# Designing a nanobody against a Xanthomonadales protein

How do you grip a surface made largely of small side chains? This site, on a carboxypeptidase regulatory-like domain-containing protein from a Xanthomonadales bacterium, mixes valine, threonine, proline, alanine and glycine with scattered charges. A binder must cover its nonpolar patches without stranding polar groups away from water.

Target: MSDPVTGAIRGSVTDTQGEDLPGVTVTLKGLSNSQPTKVVVSDAEGQFRFLGLPPGQYEVIAQMAGFSPFDDRDVYVRIDQTTQVRVVLSPNHME

Starting nanobody: QVQLQESGGGLVQAGSSLRLACAATGSISNIVTMGWYRQAPGKQRGMVAIITSDGSTYYADSVKGRFTISRDNAKNTVYLQMNSLKPEDTATYYCHAAKIVTDGGDIHIGEYWGQGTQVTVSS

Structure prediction before any mutation:
Amino acid sequence: MSDPVTGAIRGSVTDTQGEDLPGVTVTLKGLSNSQPTKVVVSDAEGQFRFLGLPPGQYEVIAQMAGFSPFDDRDVYVRIDQTTQVRVVLSPNHME
Amino acid sequence: QVQLQESGGGLVQAGSSLRLACAATGSISNIVTMGWYRQAPGKQRGMVAIITSDGSTYYADSVKGRFTISRDNAKNTVYLQMNSLKPEDTATYYCHAAKIVTDGGDIHIGEYWGQGTQVTVSS
Repeated sequence: MSDPVTGAIRGSVTDTQGEDLPGVTVTLKGLSNSQPTKVVVSDAEGQFRFLGLPPGQYEVIAQMAGFSPFDDRDVYVRIDQTTQVRVVLSPNHME
Repeated sequence: QVQLQESGGGLVQAGSSLRLACAATGSISNIVTMGWYRQAPGKQRGMVAIITSDGSTYYADSVKGRFTISRDNAKNTVYLQMNSLKPEDTATYYCHAAKIVTDGGDIHIGEYWGQGTQVTVSS
């Protein structure tokens, strides 16, 4: 984190009942820049973060088996700011 | 691309232990997570345990302290050690892998499942 012209994203992943979901695969894609796609996994508290991001528009995708994927294409990163993303995953219908 | 083969399920009495194994073959590079999910009749398939490529592990609350996930990288196999089994643990257990897939410059997560192995815990 030595680039003063970057921002960050942090977020949380829960189910619809508010329970933290660890082990969720979170993919970050740059939409307005050439930022390479990044993949992280949510931690024990359901938290994830992406540091050192150029400013711009991003897509955040969260995936976990048994849940419908989350996809938000309107995530904006600004210099010296941390954008917060709240992910709520809904169970697939399996009845 | 990824084939997952589970083994180790069976019928046991409450309080017993079982060890499940899941061998991964095929195109196994860039796997991000492997893990175990379970589904009992009438319930949603739910996470049991996940191990990440960096070795971090995560567990459902209902199995913490009783189940341990581990990996043998030389055999590309993950294990689920299930101790102190309860009737509530009765389910089909599925191995799952999530893998980074590059397809024509598009990067996404591919998901792969085993066929499942039955674990039945009698009271």

All structures and outcomes here come from computer modelling, not experiment. Numbering is sequential along each chain rather than by an antibody scheme, and residues are the nanobody's unless marked as the target's. Each variant is built on, and compared with, the current lead, initially the starting nanobody.

## Val32→Tyr + Asp106→Glu + Glu111→Phe

What do two new rings and a longer acid do?

Prediction: The variant ranks far worse. Val32 in CDR1 and Glu111 in CDR3 only graze the target, while Asp106 forms a salt bridge with target Lys29. The rings may lack room, but no reliable complex emerges to show it.

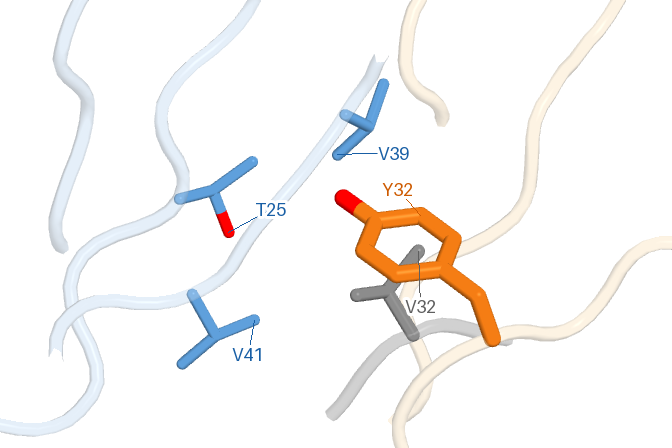
Val32→Tyr beside target Thr25, Val39 and Val41, with the old side chain gray, the new one orange and target residues blue. These views use one predicted model apiece and draw its polar contacts as dashes; the text goes by what most predictions agree on, which may be fewer bonds.

## Ile28→Thr + Ile109→Val

How does trimming two isoleucines play out?

Prediction: This ranks better and becomes the current lead. Position 28 has no lasting contact either way. In CDR3, Val109 keeps isoleucine's packing against target Thr25 and Val39 and adds a backbone hydrogen bond to target Gln63. The shorter side chain may let the loop settle closer, though neither mutation is tested alone.

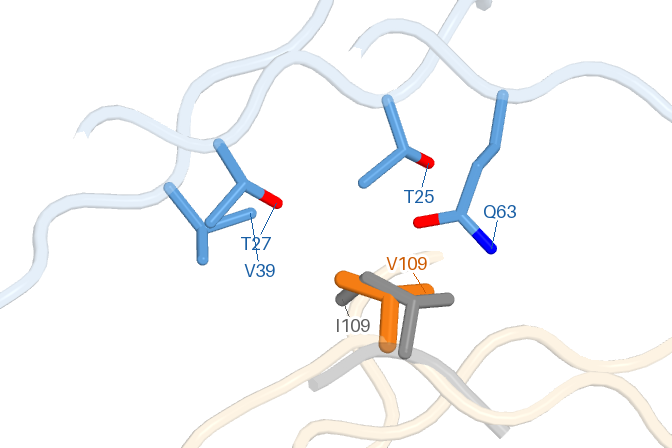
Ile109→Val with target Thr25, Thr27, Val39 and Gln63.

## Val32→Met + Ile100→Tyr + Ile107→Lys

Can longer side chains replace three branched ones?

Prediction: They rank far worse, with no dependable pose. Val32 and CDR3's Ile100 both rest on target Val39, where extra bulk may not fit. Ile107's backbone bonds to target Lys29, so lysine here could bring like charges together.

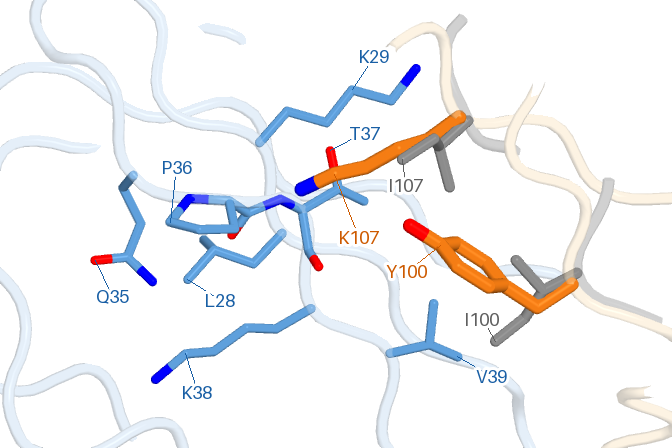
Ile107→Lys and Ile100→Tyr near target Lys29, Thr37, Lys38 and Val39.

## Val32→Trp + Tyr58→Arg + Glu111→Phe

What if one ring goes and two arrive?

Prediction: The result ranks far worse, and the binder's placement is uncertain. Tyr58 in CDR2 lies across target Pro22, Gly23, Asp43 and Ala44. Flexible arginine may cover them poorly, or tryptophan may crowd target Val39.

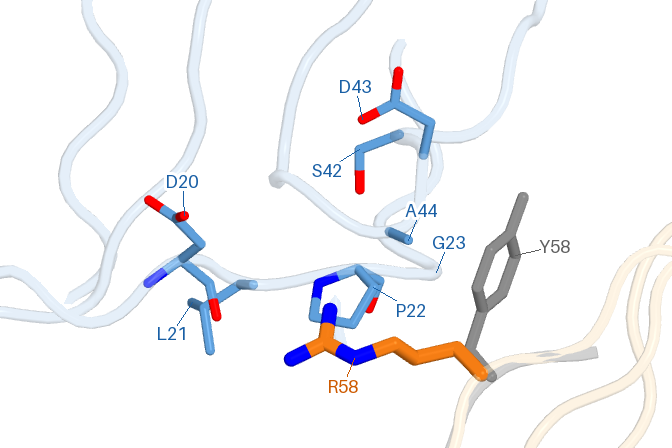
Tyr58→Arg near target Pro22, Gly23, Asp43 and Ala44.

## Ser29→Phe + Thr33→Met + Ile107→Leu

How does a more hydrophobic set fare?

Prediction: It ranks far worse. Phe29 makes no stable contact, and Leu107 repeats isoleucine's contacts. In CDR1, Met33 trades threonine's packing on target Val41 for target Gly23, which Tyr58 loses. Methionine may be intruding on the ring.

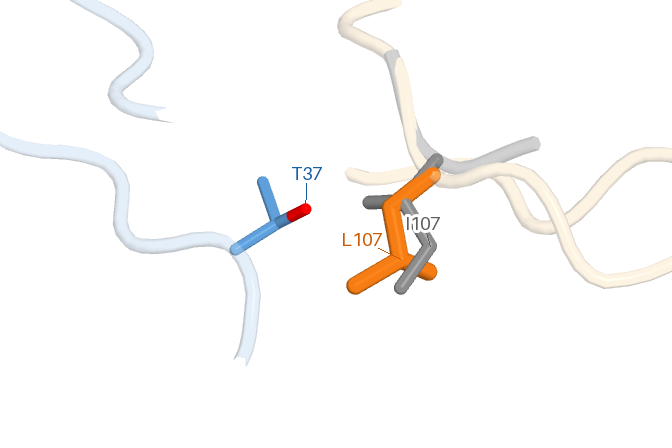
Ile107→Leu beside target Thr37.

## Val32→Leu + Ser56→Gly + Val109→Ile

What comes of two added methylenes and a glycine?

Prediction: The ranking is far worse. Leu32 merely brushes target Val39, which valine packs against. Ile109 keeps its packing but loses the backbone bond to target Gln63, consistent with valine fitting better. Position 56 stays clear of the target.

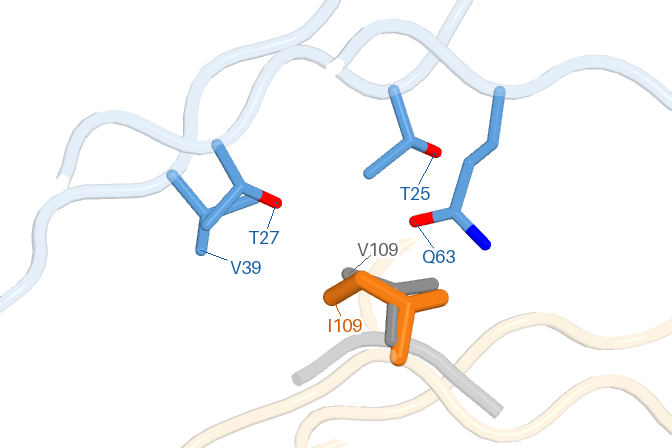
Val109→Ile with target Thr25, Thr27, Val39 and Gln63.

## Thr33→Ala + Thr52→Leu + Tyr58→His

Can both threonines and the tyrosine be exchanged?

Prediction: This combination ranks far worse and yields no trustworthy complex. Thr33 and CDR2's Thr52 both pack against target Val41. Shrinking one, enlarging the other and reducing the ring at 58 may spoil the fit.

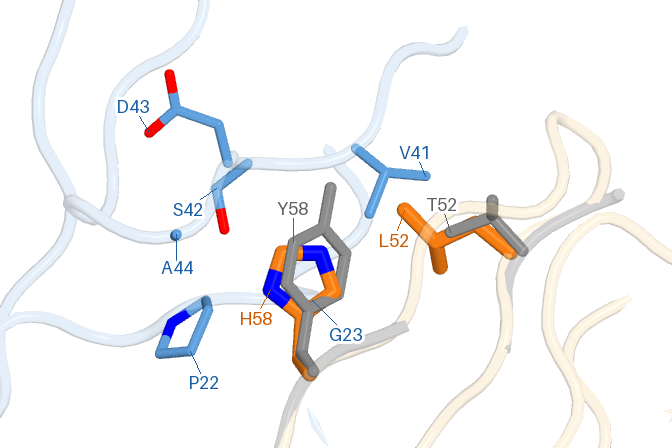
Tyr58→His and Thr52→Leu near target Pro22, Gly23, Val41 and Ala44.

## Thr33→Glu + Tyr58→Trp + Ile107→Leu

What effect do an acid, a larger ring and a leucine have?

Prediction: The variant ranks worse. It docks differently: Glu33 leaves target Val41 for salt bridges with target Arg10 and Arg49, Trp58 meets target Arg10, Thr82 and Gln84, and Leu107 meets target Thr6. The new charge pairs apparently do not repay abandoning the original site.

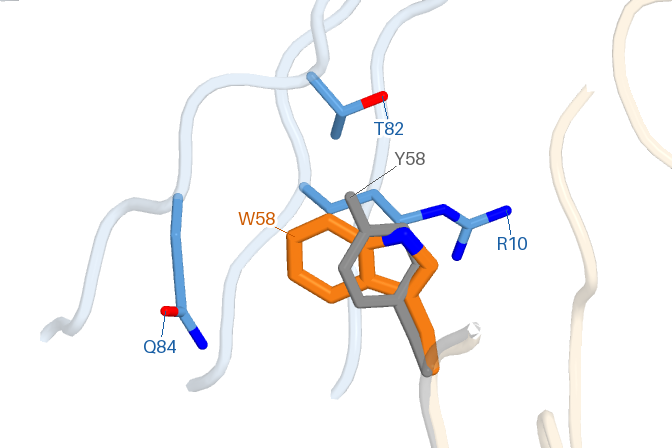
Tyr58→Trp with target Arg10, Thr82 and Gln84.

## Tyr58→Lys + Glu111→Gln

Does more positive charge suit this site?

Prediction: Here it ranks worse. The binder shifts, and Lys58 packs on target Leu21 and Pro22, covering less than the ring does and forming no salt bridge. Gln111, like glutamate, hardly reaches the target.

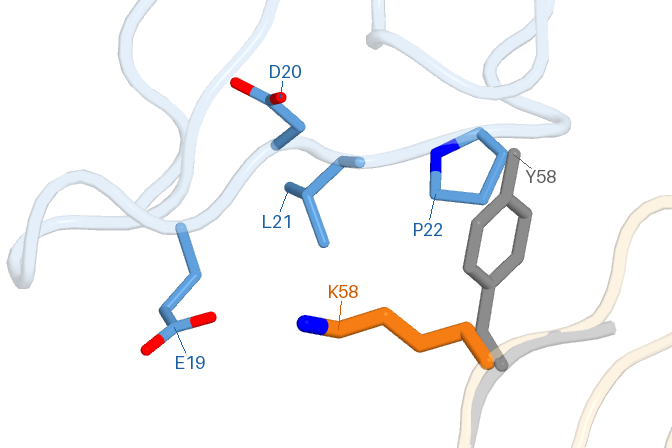
Tyr58→Lys near target Glu19, Asp20, Leu21 and Pro22.

## Thr52→Asp + Tyr58→Glu + His96→Thr

What about two acids in CDR2 and a smaller residue at 96?

Prediction: These rank far worse, without a credible pose. The acids replace residues packed on target Val41 and Pro22, near target Asp43, so buried charge or repulsion is plausible. His96 only skims target Ala65.

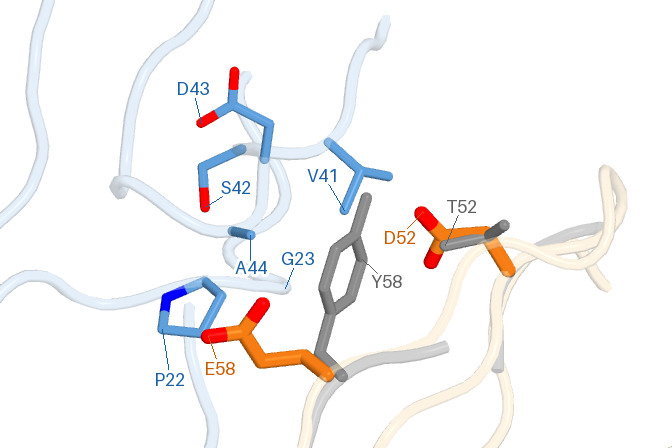
Tyr58→Glu and Thr52→Asp near target Pro22, Val41, Asp43 and Ala44.

## Thr33→Ile + Tyr58→Leu + Ala98→Thr

How do three branched replacements compare?

Prediction: Together they rank far worse. Ile33 adds target Thr25 to its contacts, while Thr98, like alanine, only grazes it. Leu58 keeps just target Pro22 and Ala44, and Asp106 loses its salt bridge. The losses seem to outweigh the added packing.

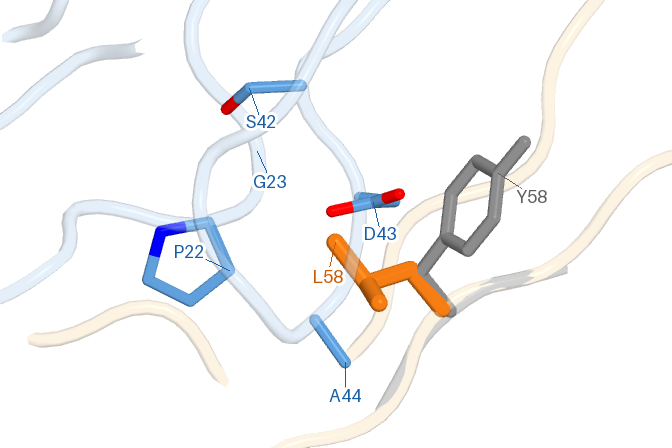
Tyr58→Leu near target Pro22, Gly23, Asp43 and Ala44.

## Ile50→Glu + Tyr58→Phe + Asp106→Arg

What follows from changing two charges and removing a hydroxyl?

Prediction: The design ranks far worse and cannot be placed with confidence. Glu50 puts charge where CDR2's isoleucine packs on target Gly23, and Arg106 could repel target Lys29. Either might mask the effect of the milder mutation at 58.

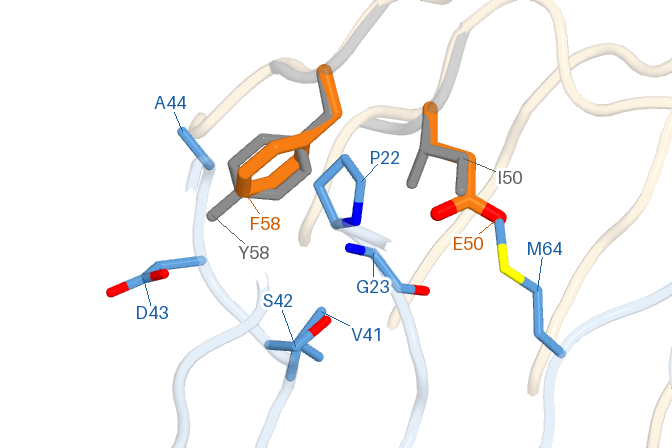
Tyr58→Phe and Ile50→Glu near target Pro22, Gly23, Ala44 and Met64.

## Met34→Val + Ser53→Gly + Ile107→Glu

What do two smaller residues and a CDR3 acid bring?

Prediction: The variant ranks better and takes over as the current lead. Positions 34 and 53 have no persistent contact before or after. Where Ile107 bonds to target Lys29 and packs on target Thr37, Glu107 pairs backbones with target Thr37, packs on target Lys38 and Val39, and hydrogen-bonds to that valine's backbone.

The binder shifts, bringing Val32 onto target Val41 and letting framework Tyr37 bond to the backbone of target Ala65. Glutamate plausibly anchors this arrangement, although the other mutations may help shape the loops.

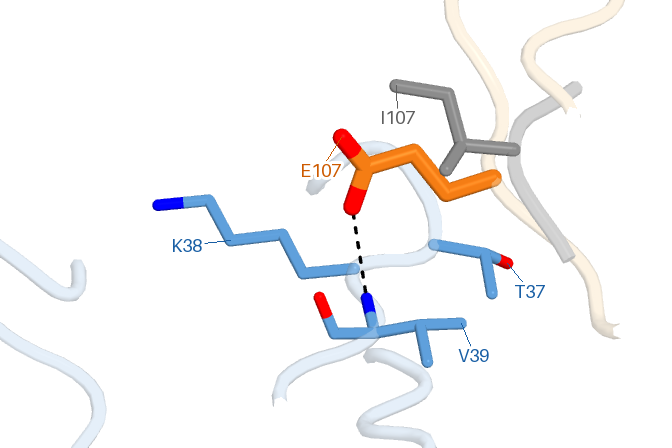
Ile107→Glu with target Thr37, Lys38 and Val39.

## Ile100→Phe + Val109→Lys + Glu111→Phe

Can CDR3 take two phenylalanines and a lysine?

Prediction: This version ranks far worse, and no convincing pose is found. Ile100 and Val109 both lean on target Val39, a nonpolar spot that a ring could crowd and a charge would suit poorly.

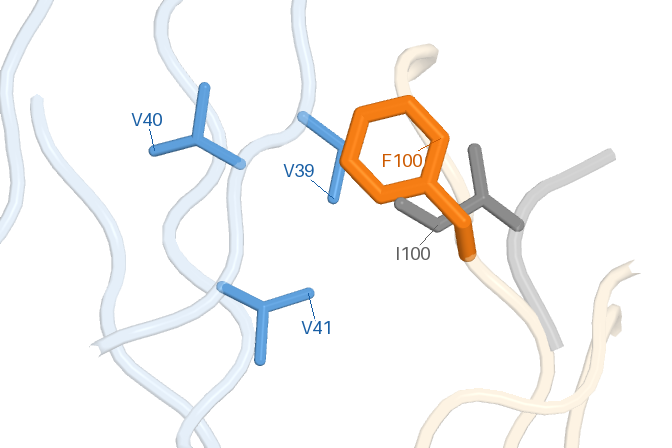
Ile100→Phe near target Val39, Val40 and Val41.

## Tyr58→Met + Ile100→Leu + Glu107→Gln

Are methionine, leucine and glutamine interchangeable with the current residues?

Prediction: The set ranks far worse. Leu100 still meets target Val39, but the pose changes. Met58 lacks the hydrogen bond that Tyr58 now makes to target Asp15, and Gln107 falls back to isoleucine's old contacts. Glutamate's carboxylate may matter as well as its length.

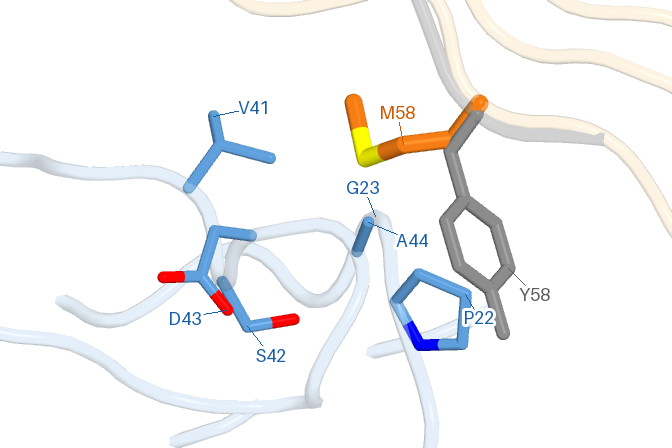
Tyr58→Met near target Pro22, Gly23 and Val41.

## Asp54→Glu + Ser56→Ala + His108→Tyr

How much do three modest substitutions matter?

Prediction: They rank better, giving a new current lead. Ala56 keeps serine's packing on target Pro22 and Ala44, nonpolar neighbours that may prefer a methyl group. Glu54 loses a faint touch on target Ala44, and Tyr108, like histidine, just brushes target Val39. Thr33 gains a hydrogen bond to the backbone of target Gly23, but the contacts single out no mutation.

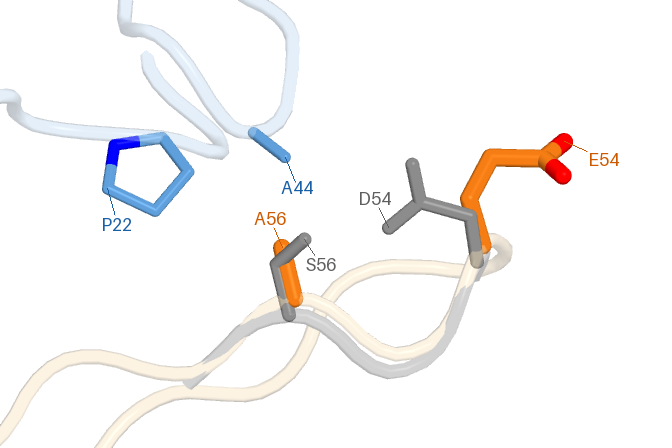
Ser56→Ala and Asp54→Glu beside target Pro22 and Ala44.

## Ala56→Gly + Glu107→Ile + Tyr108→His

What happens with glycine at 56 and the original residues at 107 and 108?

Prediction: The outcome is a far worse ranking. Gly56 loses alanine's packing, His108 drifts clear, and Ile107 gives up the bonds to target Thr37 and Val39. Thr33 and Tyr37 lose their hydrogen bonds as the binder shifts, supporting the idea of Glu107 as an anchor.

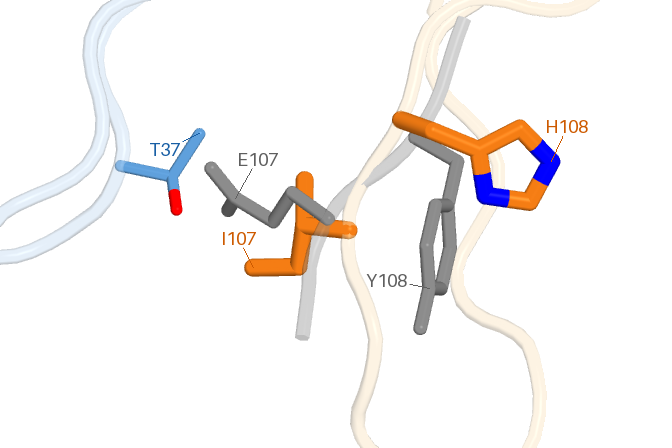
Glu107→Ile and Tyr108→His near target Thr37.

## Glu107→His + Val109→Tyr

How do rings behave at these two CDR3 positions?

Prediction: The pair ranks far worse. His107 retains only packing on target Val39, and Tyr109 only on target Thr25. Asp106 loses its hold on target Thr37, suggesting that the rings prise the loop away.

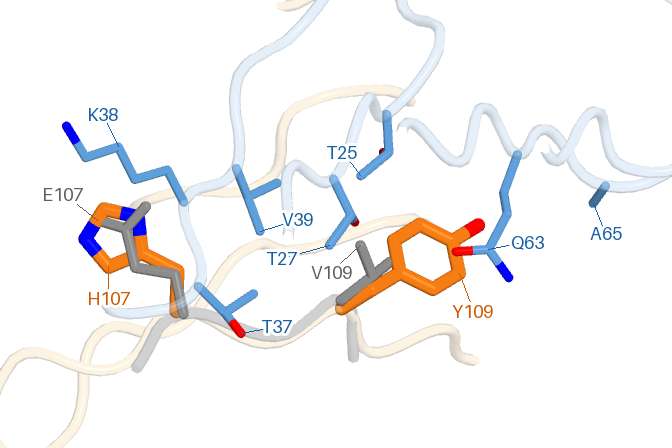
Glu107→His and Val109→Tyr near target Thr25, Thr37, Lys38 and Val39.

## What does this target want from a binder?

The best design carries Ile28→Thr + Met34→Val + Ser53→Gly + Asp54→Glu + Ser56→Ala + Ile107→Glu + His108→Tyr + Ile109→Val. It ranks far better than the start, with a confidently predicted interface.

Final nanobody: QVQLQESGGGLVQAGSSLRLACAATGSTSNIVTVGWYRQAPGKQRGMVAIITGEGATYYADSVKGRFTISRDNAKNTVYLQMNSLKPEDTATYYCHAAKIVTDGGDEYVGEYWGQGTQVTVSS

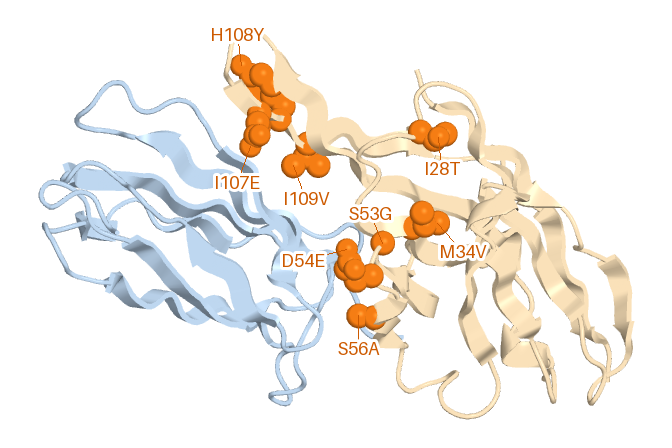
The final complex, with the target pale blue, the binder pale orange and side chains that differ from the start as orange spheres.

Mutations always come in groups, so preferences at single positions are inferences. The predictions favor Asp106 and Glu107 hydrogen-bonding to the target backbone at Thr37 and Val39, with compact, branched Val32, Ile100 and Val109 covering target Thr25, Val39 and Val41.

Around target Pro22, they favor Ile50, small Thr52 and Ala56, and Tyr58, whose ring packs while its hydroxyl reaches target Asp15. Thr33 and Tyr37 supply hydrogen bonds to the target backbone at Gly23 and Ala65, and framework Lys64 pairs with target Glu19.

The predictions disfavor extra bulk at 32, 33, 100 and 109, new charges at 50, 52 and 109, and replacing Tyr58 or Glu107.